Redesigning a minibinder for a BolA family protein

The starting design is an 81-residue minibinder directed at a BolA family transcriptional regulator from Marinicella. It pairs its fourth strand with a target strand, lays its first helix across the target's sheet, and brings side chains from its own sheet against a target helix.

Target sequence: MEPKIIEEKIKAHIDCDYIHVHSDDMRHYAATIVSPAFIGLNQLKRHRQIHQALGSVMGQEIHAMSIQAMTPDEYEQTHL

Starting design: QREELEYLRIILRALRRDRRRIVRLLRRYGRARIRFYIGELDEDAEFEAEYDEDDGIVLIRVRVGGRTYYLLMSFEALRRQ

Co-folded model of the target and the binder:
Amino acid sequence: MEPKIIEEKIKAHIDCDYIHVHSDDMRHYAATIVSPAFIGLNQLKRHRQIHQALGSVMGQEIHAMSIQAMTPDEYEQTHL
Amino acid sequence: QREELEYLRIILRALRRDRRRIVRLLRRYGRARIRFYIGELDEDAEFEAEYDEDDGIVLIRVRVGGRTYYLLMSFEALRRQ
């Protein structure tokens, strides 16, 4: 699955200040997702939201995804 | 970004070697905490996995080389790799 399609699926359900998904084999993906919707959520809850946005594509089209799920404040502190 | 994919693949190969034990722990306890050595990185790693049985998804936290990585994958993908 093209990374841009994954980005659009996530953006359809999660308000993203920034999102980037990349892959070089279309099975393993790395993603950075920055959203105010993650404020007050731990990493498990953030990853559950991302999983819900992807639905059945996770596990079928996407074998594994490494995700950096951050609030806008967290992203600014890490990527000045 | 390229480095993140390379680490992801190395981590997945390491998980494959202990796949049966990890799957057993996740089925029995809903979670697993395993330490092992990753030769490709010359580093010890700590894996903490949590299994969401209702959704069939595993969240894995990996600490290796002073870094922390989070992975999302289906339980079936973990079991079959």

Every structure and every effect on binding described here is computed, not measured. Each mutant is made from, and compared with, the working design, meaning the best so far.

What happens when R9D in the binder's first helix is combined with L71S in its fourth strand? Prediction: binding is weaker. R9 forms salt bridges with target D24 and D25, which an aspartate cannot keep. L71 rests on target S66, whereas the small serine only skims that strand. Either loss could be responsible, and the starting design stays.

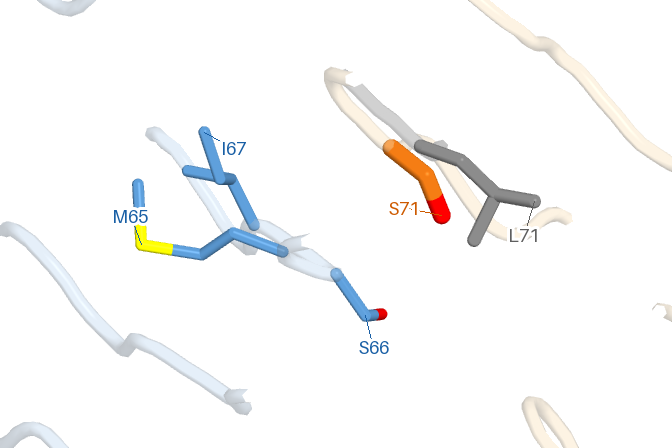
L71S beside target M65, S66 and I67, with the old side chain in gray, the new one in orange and the target in blue. Each close-up shows one of several predicted models, with close polar atoms joined by dashes; only those that persist from model to model count as bonds in the text.

How does L8W, in the first helix, fare? Prediction: it scores far below the working design. Tryptophan keeps leucine's contact with target S66 and adds a hydrogen bond to it. However, binder L5 loses target Y29 and A30, and binder R9 loses target D25, suggesting that the bulky ring displaces the helix.

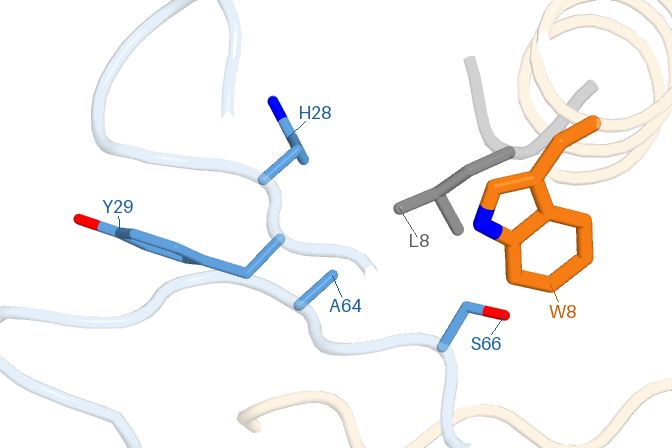
L8W with target H28, Y29, A64 and S66.

What do Y70D and L71D do to the fourth strand? Prediction: the modelled interface deteriorates sharply, and the binder cannot be placed reliably. In the working design, Y70 lies against target Q43 and H47 and shares backbone hydrogen bonding with target I67. Aspartates offer little nonpolar surface and favor strands poorly, which may undermine the pairing.

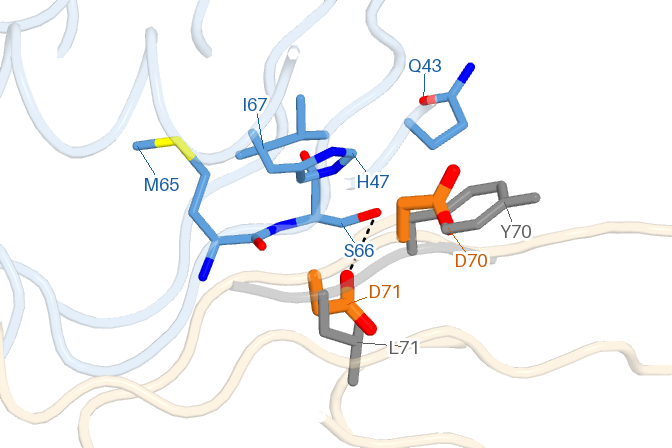
Y70D and L71D with target Q43, H47 and M65 to I67.

What about L8K in the first helix? Prediction: binding is much weaker. The model finds no dependable arrangement, so there are no new contacts to read. Putting a charge where leucine meets target S66 is plausibly costly, because charged groups prefer to stay in water.

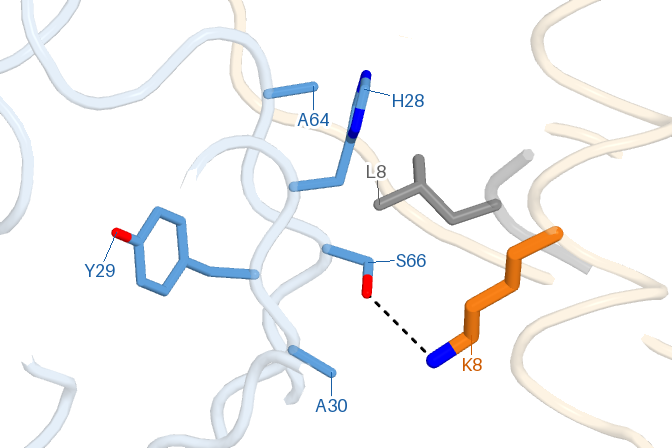
L8K near target H28, A30, A64 and S66.

How does L12R, a turn further along the helix, compare? Prediction: it impairs binding. Leucine's contact with target A64 gives way to an arginine contact with target H28, and binder Q1 lets go of target H20 and H22. The long, charged side chain may shift how the helix sits.

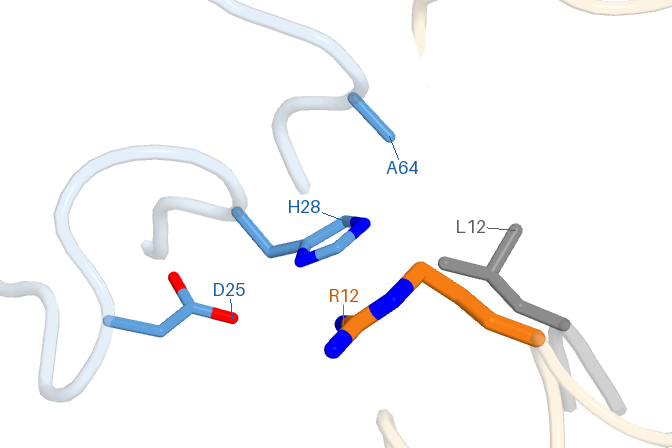
L12R with target D25, H28 and A64.

What follows from E4Q, near the start of that helix? Prediction: the mutant binds more tightly and becomes the working design. Glutamate hydrogen bonds to target Q68. Glutamine instead nestles against target A30, S66 and Q68, hydrogen bonding to the S66 side chain and the backbone of A31 and S66. Binder Q1 also gains a hydrogen bond to target T32. A neutral amide both donates and accepts hydrogen bonds, which probably suits this site better than a carboxylate that only accepts.

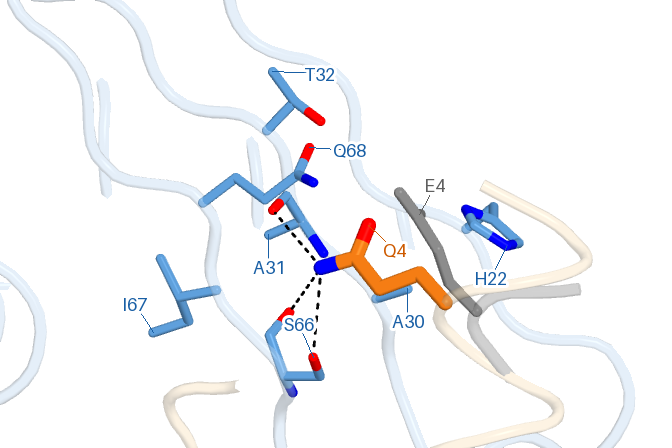
E4Q among target A30, A31, T32, S66 and Q68.

How do L8I and L12M work together in the first helix? Prediction: they greatly impair binding. L8 now spans target H28, A64 and S66, but isoleucine retains only S66. Methionine gives up the light contacts that L12 has with target H28 and A64. Both replacements remain hydrophobic, so shape seems to matter, though neither can be blamed individually.

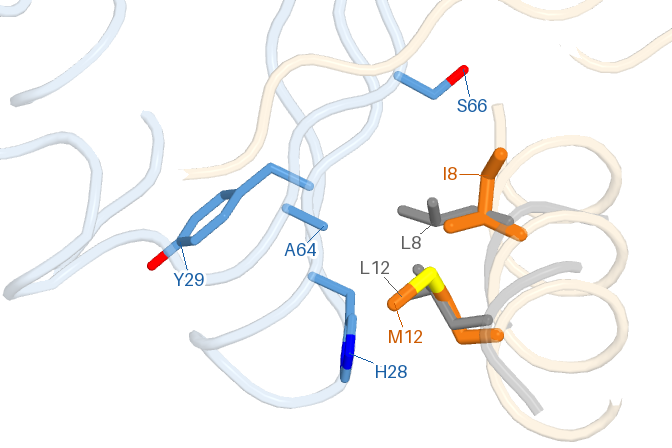
L8I and L12M with target H28, Y29, A64 and S66.

What of R2Y at the start of the first helix, with M73E in the fourth strand? Prediction: the pair scores well below the working design. Position 2 only grazes target H22 with either side chain. M73 covers target A64, a contact glutamate loses, and binder Q1 loses its hydrogen bond to target T32. Charge beside a nonpolar patch is a possible cause, but it is not tested alone.

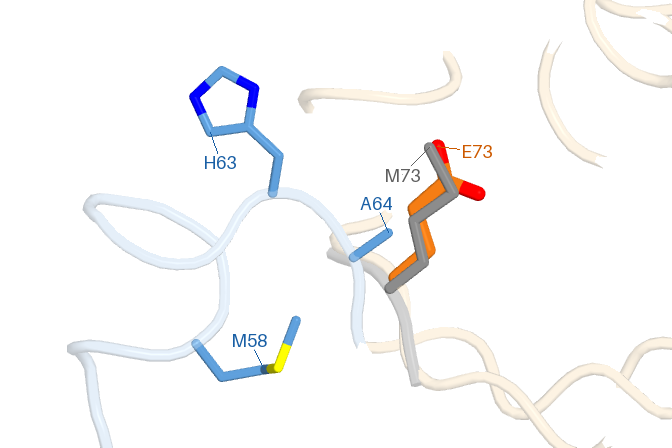
M73E near target M58, H63 and A64.

What does Q4F do in the first helix? Prediction: the modelled interface deteriorates greatly. Phenylalanine still touches target A30 and S66 but cannot make glutamine's hydrogen bonds, and binder L5 and L8 lose target H28 and A64 respectively. Taken with the glutamate result, this points to a preference for a side chain that is polar yet uncharged.

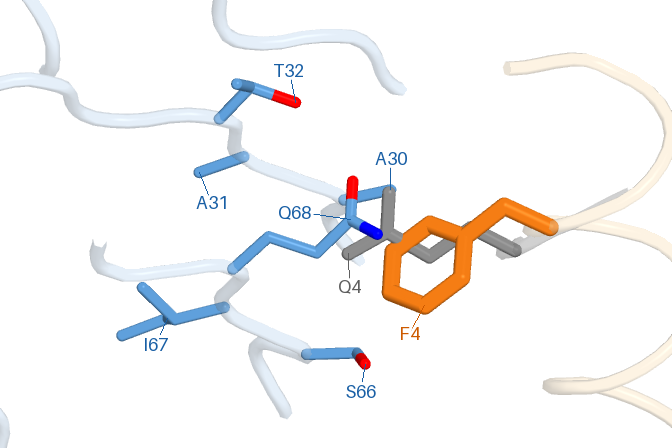
Q4F among target A30, A31, S66 and Q68.

Does E53R, in a binder loop, make a difference? Prediction: binding is essentially unchanged, and the working design stays. Neither side chain holds a lasting contact with the target. Neighboring binder D52 loses its salt bridge to target R48, at no evident cost.

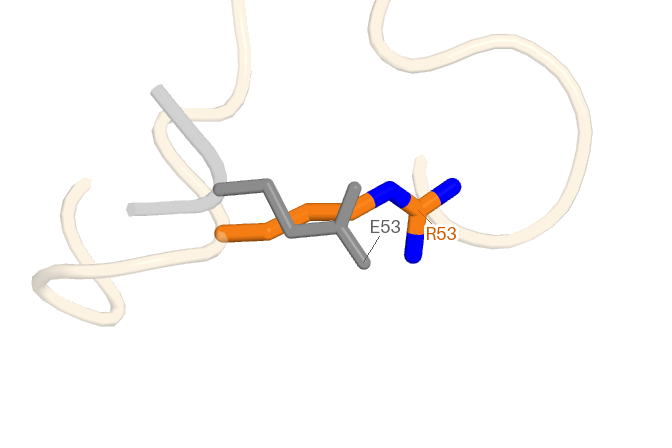
E53R, with no target residue near enough to be drawn.

How does the fourth strand respond to Y70I with M73L? Prediction: the mutant binds far more weakly. Isoleucine keeps tyrosine's contacts with target Q43, H47 and I67, and leucine meets target A64 as methionine does. The contacts do not explain this result.

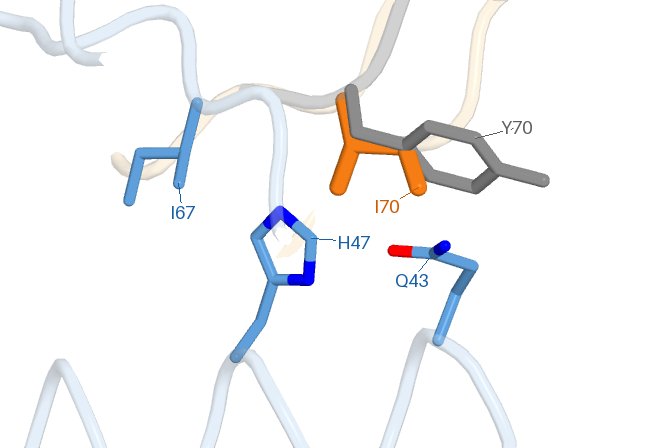
Y70I with target Q43, H47 and I67.

And L71I, in the same strand? Prediction: it improves binding and is carried forward. Both side chains lie against target S66, so the contacts reveal no reason. Isoleucine branches close to the backbone and favors strands, so it may steady the edge that pairs with the target.

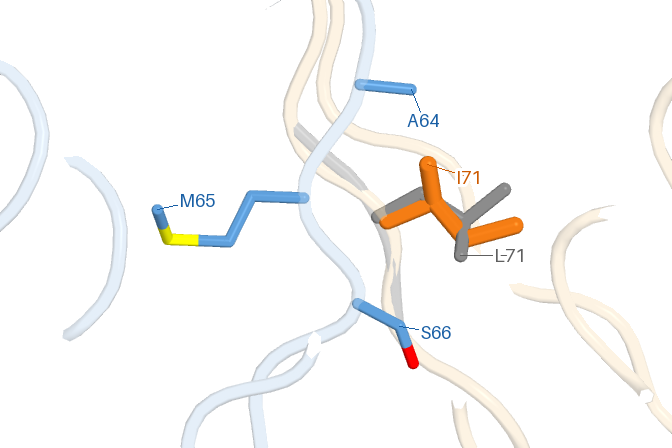
L71I beside target A64, M65 and S66.

What comes of E50L in the second strand with L59Y in the third? Prediction: binding is stronger, and both replacements join the working design. Glutamate merely brushes target L44, while leucine settles against it. Tyrosine keeps L59's contacts with target L44 and H47, extends to R48 and hydrogen bonds to H51. Fuller coverage of the target helix is the likely benefit, though the share of each replacement is unknown.

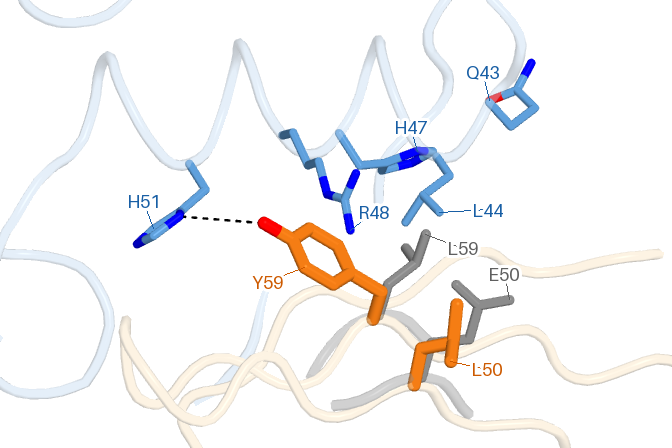
E50L and L59Y facing target L44, H47, R48 and H51.

How do L5K and L8H affect the first helix? Prediction: they severely impair binding. L5 lies across target S23, H28, Y29 and A30, but lysine turns to target H22 and hydrogen bonds there. Histidine keeps L8's contact with target S66 and loses A64. Binder Q4 also loses part of its hold, so this face of the helix seems poorly served by polar side chains at these positions.

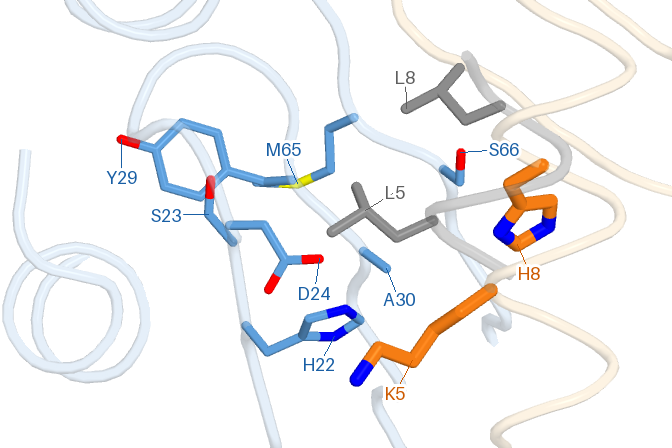
L5K and L8H with target H22, Y29, A30 and S66.

What about L5P with L8I at the same positions? Prediction: this mutant scores far below the working design. Proline keeps none of L5's contacts, isoleucine misses target A64, and binder Q4 loses target A30 and its hydrogen bond to the S66 backbone. Proline may distort the helix, but L8I could also contribute.

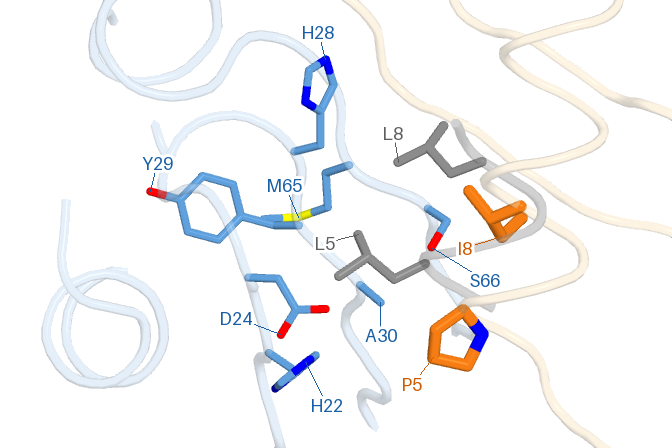
L5P and L8I with target H28, Y29, A30 and S66.

What is the effect of Q1S at the binder's tip? Prediction: binding stays about level, and the replacement is not kept. Glutamine touches and hydrogen bonds to target H20, while serine only skims target H22 and A30. The terminal contact appears dispensable.

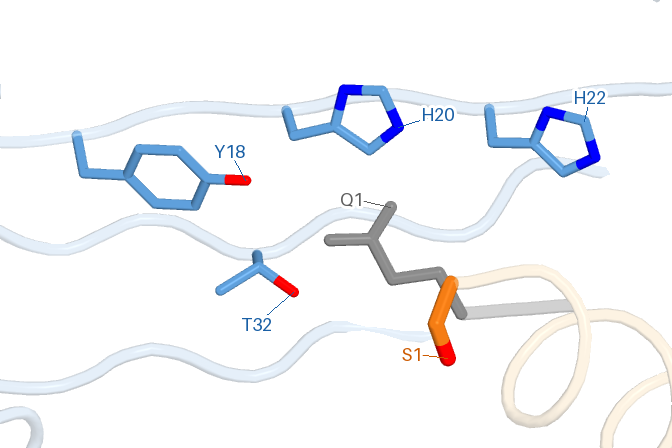
Q1S near target H20, H22 and T32.

How does L72A, in the fourth strand, turn out? Prediction: the mutant binds more weakly. Backbone pairing with target M65 survives, but leucine's contacts with target H51, M58 and I67 vanish, as does the hydrogen bond from binder Y59 to target H51. Alanine probably leaves the space between the target's helix and strand underfilled, despite new polar contacts elsewhere.

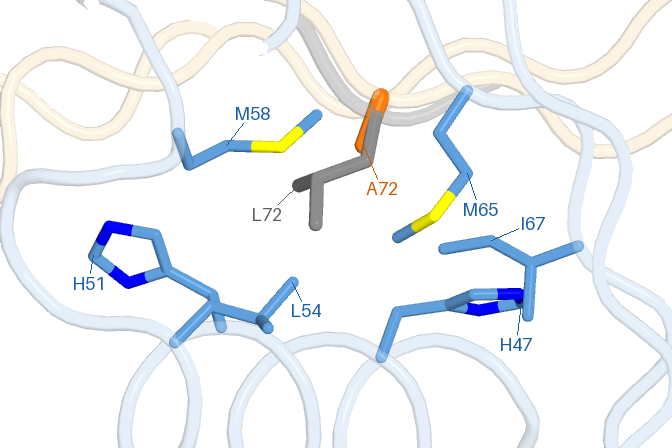
L72A with target H51, M58, M65 and I67.

And L72I at that position? Prediction: binding is about the same, so leucine stays. Isoleucine preserves the backbone pairing and the contacts with target M58 and I67, trading target H51 for H47. Hydrophobic bulk seems to count for more here than exact branching.

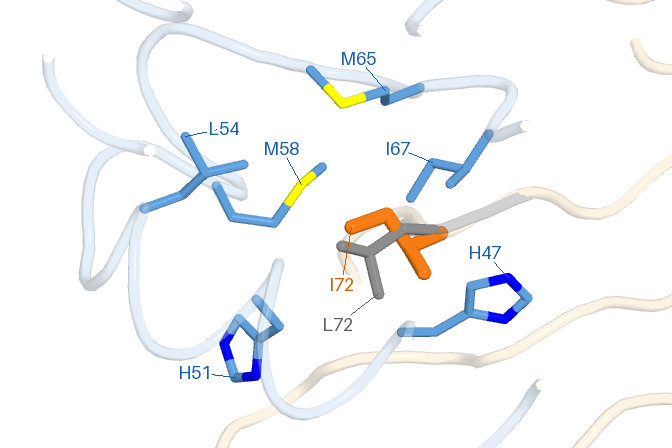
L72I with target H47, H51, M58 and I67.

What results from R9F in the first helix with I57V in the third strand? Prediction: the modelled interface improves, and both replacements are kept. Phenylalanine gives up arginine's salt bridges with target D24 and D25 and rests against target H28. Valine keeps isoleucine's contacts with target H51 and M58. Meanwhile binder Y59 packs against target H51, and binder S74 touches target H63 and hydrogen bonds to the backbone of target G59. Closer packing may outweigh the lost charge pairing, but the two replacements cannot be separated.

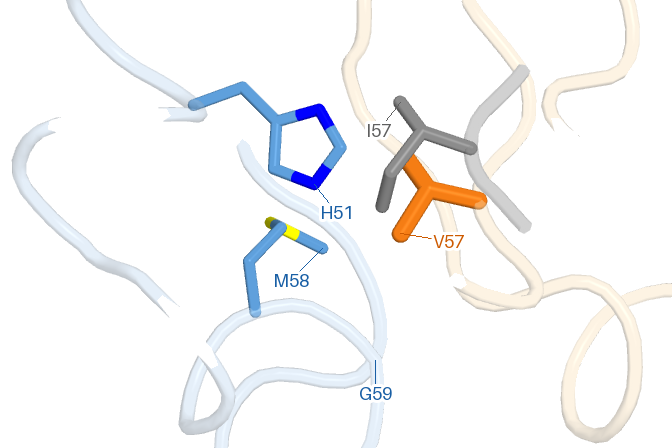
I57V beside target H51, M58 and G59.

The best design overall carries E4Q, R9F, E50L, I57V, L59Y and L71I. It is predicted to bind far more tightly than the starting design, with a confidently modelled interface.

Final design: QREQLEYLFIILRALRRDRRRIVRLLRRYGRARIRFYIGELDEDAEFEALYDEDDGVVYIRVRVGGRTYYILMSFEALRRQ

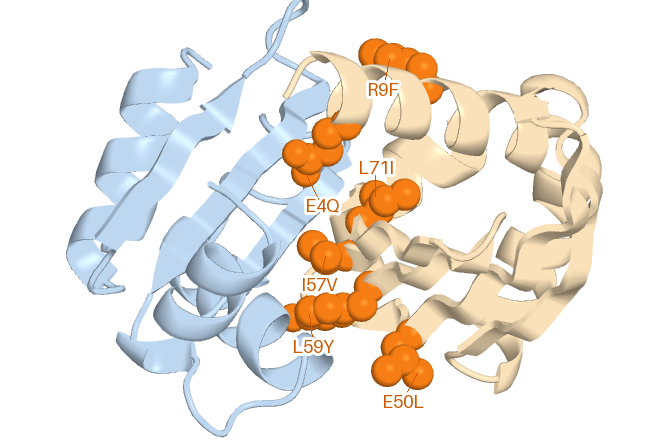
The final complex, with the target in pale blue, the binder in pale orange and side chains that differ from the start as orange spheres.

For this target, the predictions favor a binder whose fourth strand pairs with the target's backbone at H63, M65 and I67. That strand does best with isoleucine at 71 and leucine or isoleucine at 72, with Y70 and M73 retained. In the first helix, they favor glutamine at 4 for hydrogen bonding to target A31 and S66, and leucines at 5, 8 and 12, with the first two resting on the target's sheet. Binder L50 with Y59 covers the target helix from L44 to H51, and F9 with V57 is likewise favored as a pair.

The predictions argue against bulk or charge at binder position 8, glutamate or phenylalanine at 4, arginine at 12, alanine at 72, and aspartates together at 70 and 71. Positions 1 and 53 tolerate the replacements tried, while at the heart of the interface even swaps between hydrophobic residues can be costly.